The target is mouse WD repeat-containing protein 54 (Wdr54): MFRRERSIPLRSSAAALSNNLSVLQLPARDLTHFGVVHGPSAQLLSAAPEGVPLAQRQLHVKEGAGVSPPLITQVHWCVLPFRVLLVLTSHRGIQMYESDGSVMVYWHALDSGDASSVQAMFARGIAASVHFICVGTCSGRVLVFDIPAKGPNIVLSEELAGHQTPITDIATERAQGQDGVADMVTADDSGVLCVWRSGPEFTLLTRIPGFGVPCPSVQLWQGIVAAGYGNGQVRLYDASTGALHVQISAHARTISALDLAPEVGKLLSAAEDTFVHIWKLNRNPESGSIEVEHCHGECISDTQVCGARFCDPLGSSFAVTGYDLAEILRFGTV

The binder starts as this nanobody: EVQLLESGGGEVQPGGSLRLSCAASGFTFSSYYISWYRQAPGKQREWVSTIRSGGSTNYAESVKGRFTISRDNAKNTLYLQMSSLRAEDTAVYYCAAYSDYWSLSYDYWGQGTLVTVKP

The site centres on a short helical stretch of Wdr54, Pro27 to Arg29, and the strands and loops around it. It mixes charged residues, including Asp30 and Glu50, with hydrophobic ones such as Leu26, Leu44 and Val84. All structures and binding outcomes here are computed, and none has been measured at the bench. Numbering is sequential along each chain and follows no antibody scheme.

Each mutant is made from the best design so far, the parent sequence, and compared with it. The starting nanobody cannot be placed reliably on the target.

If we make Y33E, do we lose affinity?

Prediction: No, but it stays just as poor. The change replaces an aromatic ring in the binder's CDR1 with an acid. Neither version settles on the target, so there are no contacts to compare, and the parent sequence stays.

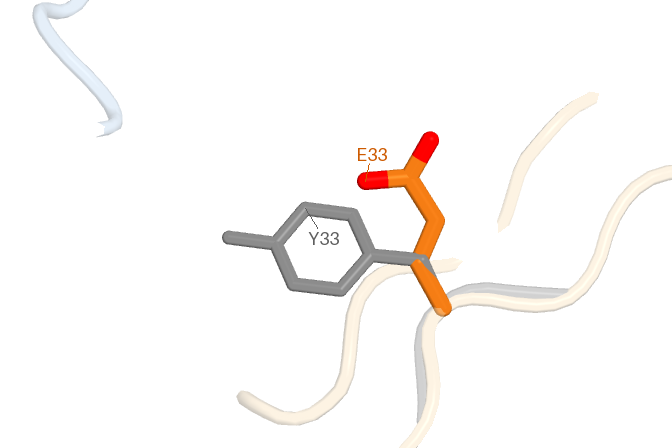
Y33E with the old binder overlaid on the new pose, old side chain gray and new one orange; target residues, blue in these close-ups, are too distant to appear. Dashes in these pictures mark polar contacts in a single prediction; some don't hold up in repeat predictions, and the text doesn't count them.

Is binding to the target enhanced by W102S/S105D?

Prediction: No, it is equally poor. CDR3 gives up a large ring and gains a negative charge without finding a defined position. Both changes are dropped.

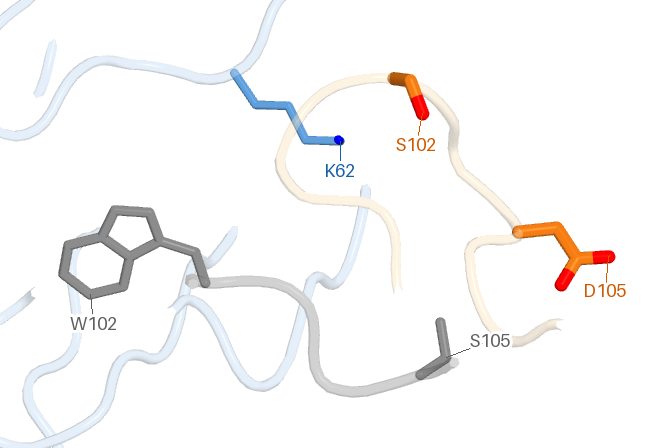
W102S/S105D, with target Lys62.

What's the binding outcome of Y33D/S56Y?

Prediction: No meaningful shift. An acid in CDR1 and an aromatic ring in CDR2 leave the docking uncertain. Although it fares just as poorly, this mutant becomes the parent sequence.

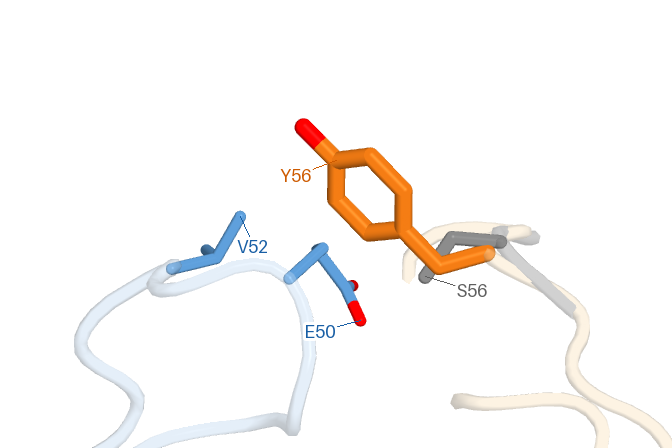
S56Y, with target Glu50 and Val52.

Does Y56R/N58Y leave binding unchanged?

Prediction: Yes, unchanged and still poor. CDR2 gains a positive charge and has its tyrosine two places further along, but no dependable interface emerges. Neither change is kept.

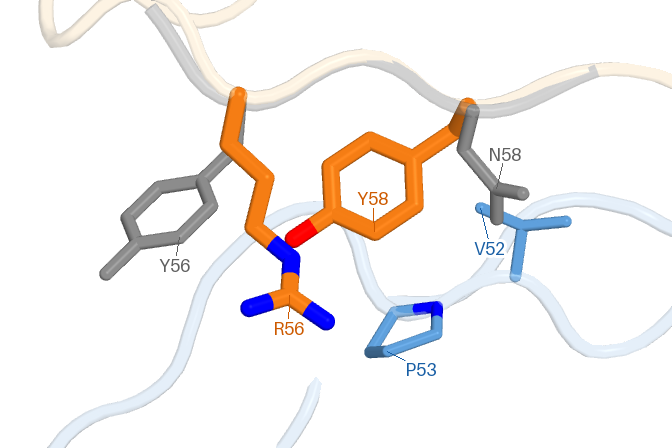
Y56R/N58Y, with target Val52 and Pro53.

Would Y56R/S99P bind any differently from the parent sequence?

Prediction: No, essentially no differently. The same arginine now comes with a proline, which restricts the backbone of CDR3. Placement remains unresolved, and the mutant is set aside.

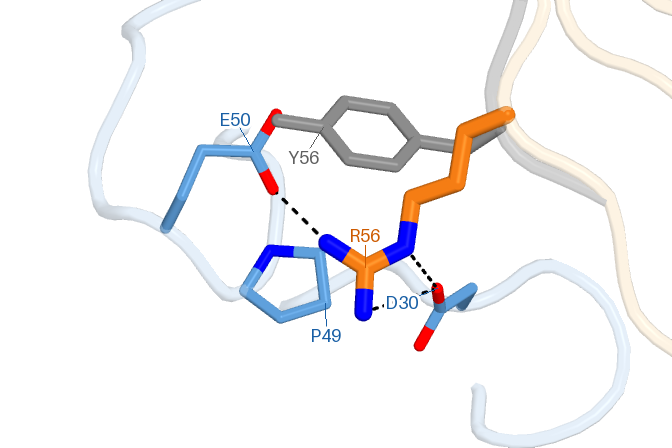
Y56R, with target Asp30, Pro49 and Glu50.

Should Y32N/A97R/Y108H go into the affinity-maturation round?

Prediction: Optional; binding seems about the same. This mutant can be placed on the target, but none of its three new side chains makes a consistent contact there. The parent sequence stays.

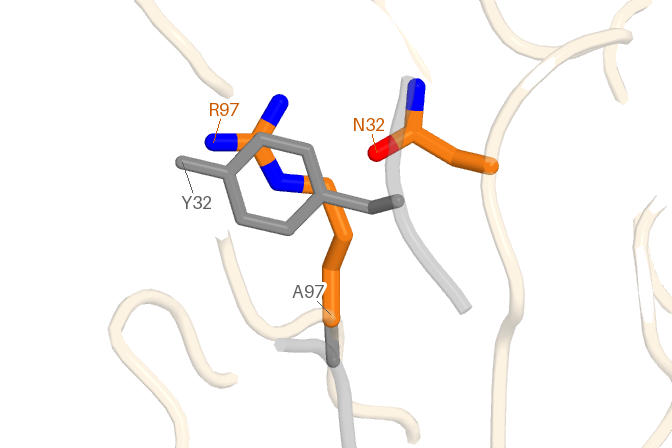
Y32N and A97R, with no target residue near enough to draw.

If we make only Y32N/Y108H, do we lose affinity?

Prediction: No, it stays about level. Without A97R the placement is uncertain again, which hints that the arginine helps the binder settle indirectly. These changes are also left behind.

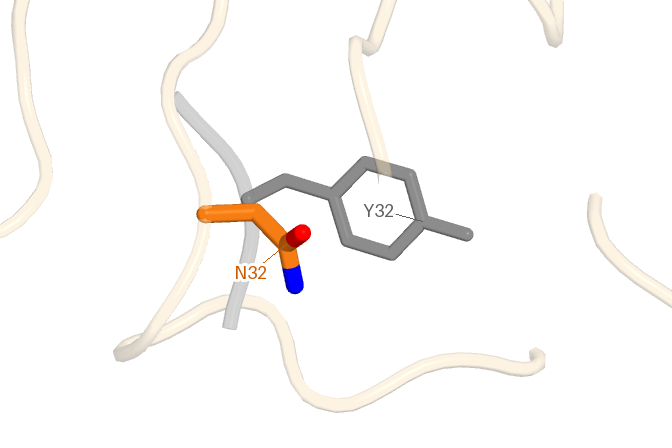
Y32N, with no target residue within range.

Is binding enhanced by Y56R/A97R/Y98D?

Prediction: No, it remains as poor as before. Two arginines and an aspartate yield no reliable complex, so A97R does not guarantee one. The parent sequence still carries only Y33D/S56Y.

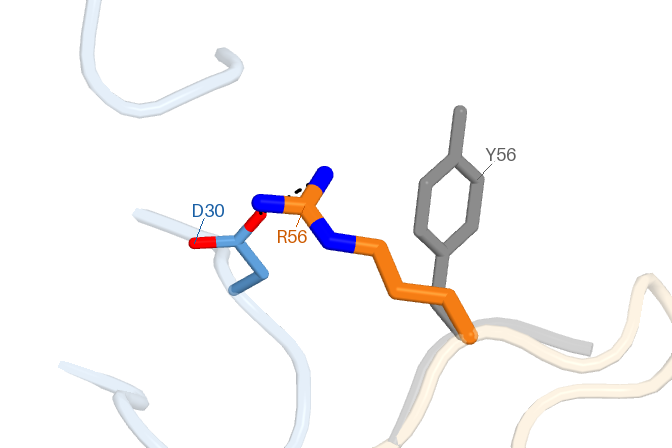
Y56R, with target Asp30.

What's the binding outcome of D33E/Y56H/S105E/Y106M/Y108H?

Prediction: An improvement. The binder now takes a defined position, with its Glu33 forming a salt bridge to target Arg29 and its His56 resting against target Glu50. The three CDR3 changes make no lasting contact.

Glutamate reaches one carbon further than aspartate, which may suit the bridge. Yet Glu33 alone did nothing for the starting design, so it apparently needs help from other changes. All five are carried forward.

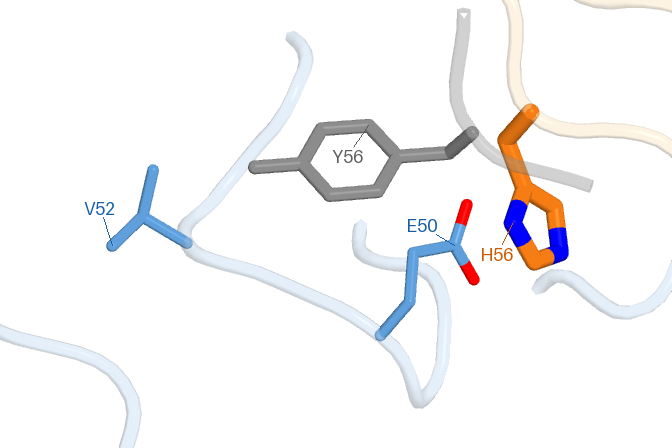
Y56H, with target Glu50 and Val52.

Does E33W/W102R leave binding unchanged?

Prediction: No, binding goes down sharply. In the parent sequence, Glu33 pairs with target Arg29, while Trp102 nestles among target His33, Leu44, Leu45, Ser46, Ala55, Gln56, Arg57 and Asp100. The mutant removes the acid, swaps the broad ring for a flexible cation, and no longer docks reliably. Either loss could be responsible, and both changes are rejected.

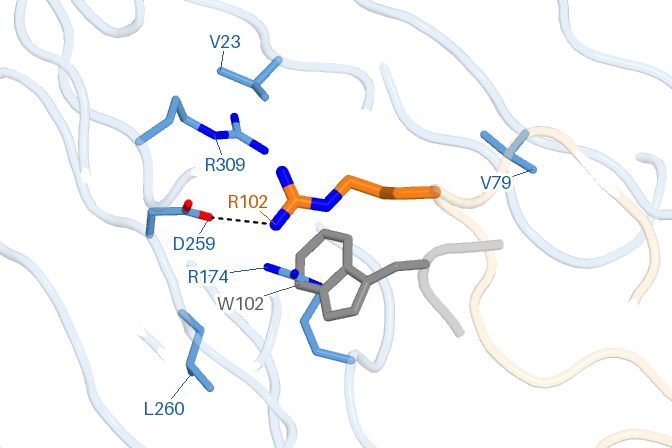
W102R, with the old binder overlaid on the new pose and target residues including Val23, Val79, Arg174 and Asp259.

Would A97R/L104M bind any differently from the parent sequence?

Prediction: Yes, more strongly. Binder Leu104 lies against target Leu26, Val84 and Ser99, and the longer methionine also reaches Leu24 in this largely hydrophobic patch. Binder Arg97 has no steady partner on the target, so any contribution from it is probably indirect.

Elsewhere, binder Trp47 meets target Ala28, and binder His56 packs against and hydrogen-bonds to target Asp30, although binder Arg52 loses its salt bridge to target Glu50. The credit cannot be divided, and both changes join the parent sequence.

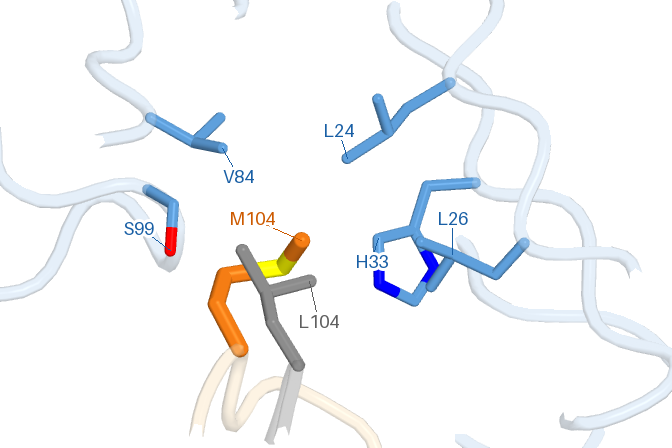
L104M, with target Leu24, Leu26, His33, Val84 and Ser99.

Should E33A/N58W go into the affinity-maturation round?

Prediction: No; it seems to undermine binding badly. Alanine cannot form the salt bridge to target Arg29. Binder Asn58 hydrogen-bonds to the backbone of target Pro27 and Ala28 and leans on Asp30, a close polar fit that bulky tryptophan is unlikely to reproduce. With both changed, the binder loses its defined position, and the mutant is discarded.

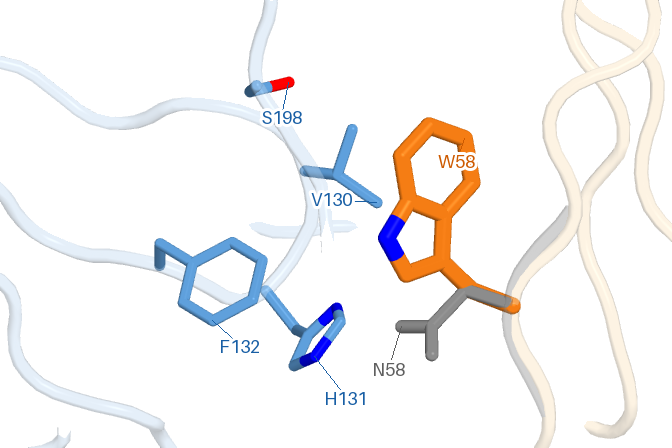
N58W, with the old binder overlaid on the new pose and target Val130, His131, Phe132 and Ser198.

If we make H56R/W102H, do we lose affinity?

Prediction: Yes, affinity falls steeply. Binder His56 hydrogen-bonds to target Asp30, and arginine, though opposite in charge to that acid, may be too long for the spot. Histidine at binder position 102 offers much less packing surface than tryptophan. No reliable complex remains to show which matters more, and the parent sequence stays.

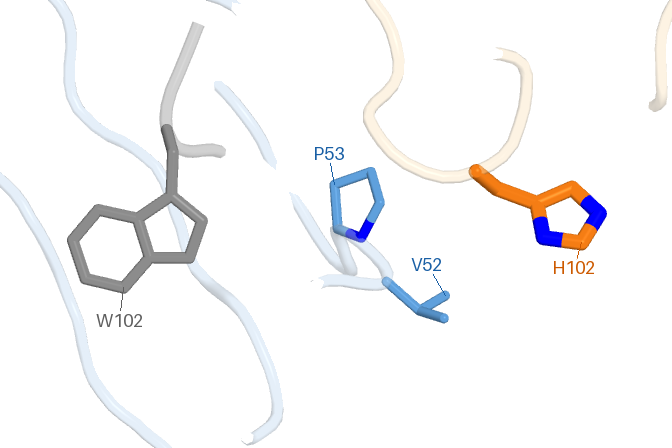
W102H, with the old binder overlaid on the new pose and target Val52 and Pro53.

Is binding enhanced by S35N/T50H/M104L?

Prediction: Yes, slightly. Binder Thr50 only grazes target Ala28, whereas the larger histidine sits against target Asp30. Returning to leucine at binder position 104 gives up target Leu24, and binder Asn35 makes no consistent contact.

Nearby, binder Asn58 trades its hydrogen bond to the target Pro27 backbone for one to Asp30. Binder Trp47 and His56 stop packing against target Ala28 and Asp30, respectively. This mix of gains and losses fits a small net benefit, and all three changes are kept.

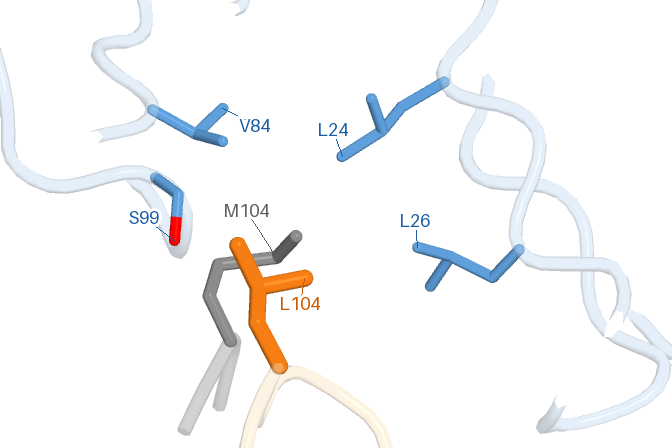
M104L, with target Leu24, Leu26, Val84 and Ser99.

What's the binding outcome of I34M/N35S/S103A/L104I/H108V?

Prediction: A large improvement. Binder Ala103 keeps the hydrogen bond that serine made to target Arg29, since that bond uses the binder's backbone. Binder Ile104 holds on to target Val84 and Ser99 but loses Leu26. Binder positions 34, 35 and 108 have no steady contact before or after.

Around them, binder His50 shifts from target Asp30 to Arg29, and binder Trp47 returns to target Ala28. Binder Arg52 leaves target Leu31 and regains its salt bridge to Glu50, while binder Asn58 loses its bond to target Asp30. The changed residues' own contacts do not explain so large a gain, which may reflect better seating of the loops. All five enter the parent sequence.

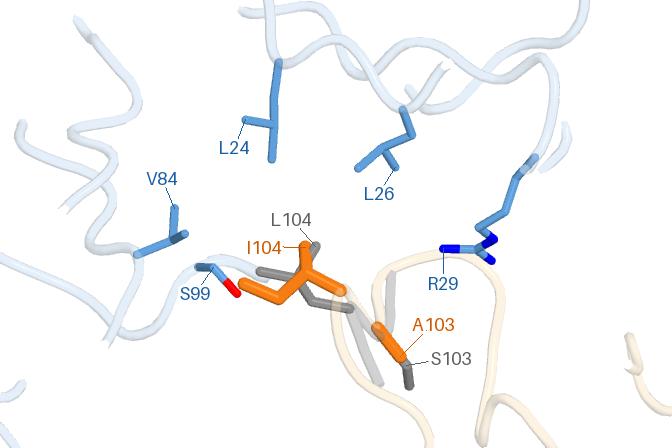
S103A and L104I, with target Leu24, Leu26, Arg29, Val84 and Ser99.

Does H50V leave binding unchanged?

Prediction: Yes, about unchanged. Binder His50 packs against target Arg29, while the smaller valine only brushes Ala28 and Arg29. Binder Arg52 exchanges its bridge to target Glu50 for contact with Leu31, binder Asn58 meets target Asp30, and the negatively charged Asp100 residues of the two chains come close. These shifts appear to balance out, and histidine stays.

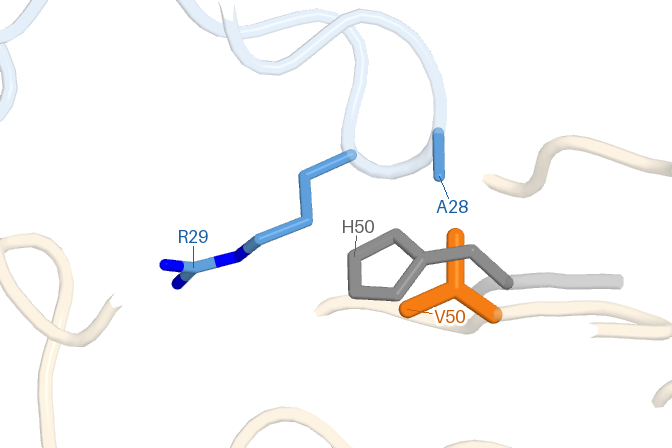
H50V, with target Ala28 and Arg29.

The best design overall carries Y33E/I34M/T50H/S56H/A97R/S103A/L104I/S105E/Y106M/Y108V. It has a confidently modelled interface and is predicted to bind far better than the starting nanobody.

Its sequence is: EVQLLESGGGEVQPGGSLRLSCAASGFTFSSYEMSWYRQAPGKQREWVSHIRSGGHTNYAESVKGRFTISRDNAKNTLYLQMSSLRAEDTAVYYCARYSDYWAIEMDVWGQGTLVTVKP

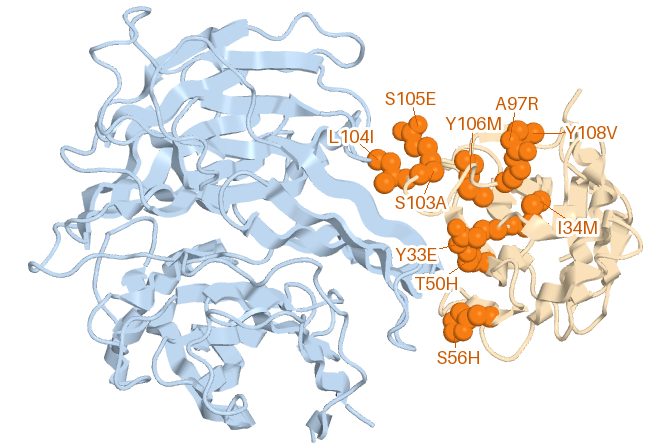
The whole final complex, with the target pale blue, the binder pale orange and side chains that differ from the start as orange spheres.

The predictions favor a binder that surrounds target Arg29. Binder Glu33 supplies the opposite charge, His50 and Tyr98 pack against it, and the CDR3 backbone hydrogen-bonds to it at positions 100, 101 and 103. They also favor a large aromatic side chain, tryptophan, at binder position 102 to cover the target strands around His33, Leu44 and Ala55. Binder position 104 suits a hydrophobic residue facing target Val84, with leucine, methionine and isoleucine each appearing in improved designs.

CDR2 provides the polar fit. Binder Arg52 bonds to the target backbone at Arg29 and Asp30 and pairs with Glu50, binder His56 bonds to target Asp30, and binder Asn58 bonds to the target backbone at Pro27 and Ala28. Binder position 50 is more forgiving, accepting valine about as well as histidine.

The changes to avoid are those that remove the binder's acid at 33, replace its Trp102, or put bulkier residues at 56 and 58. Those large predicted losses all come from paired changes, so the cost of each alone remains unknown.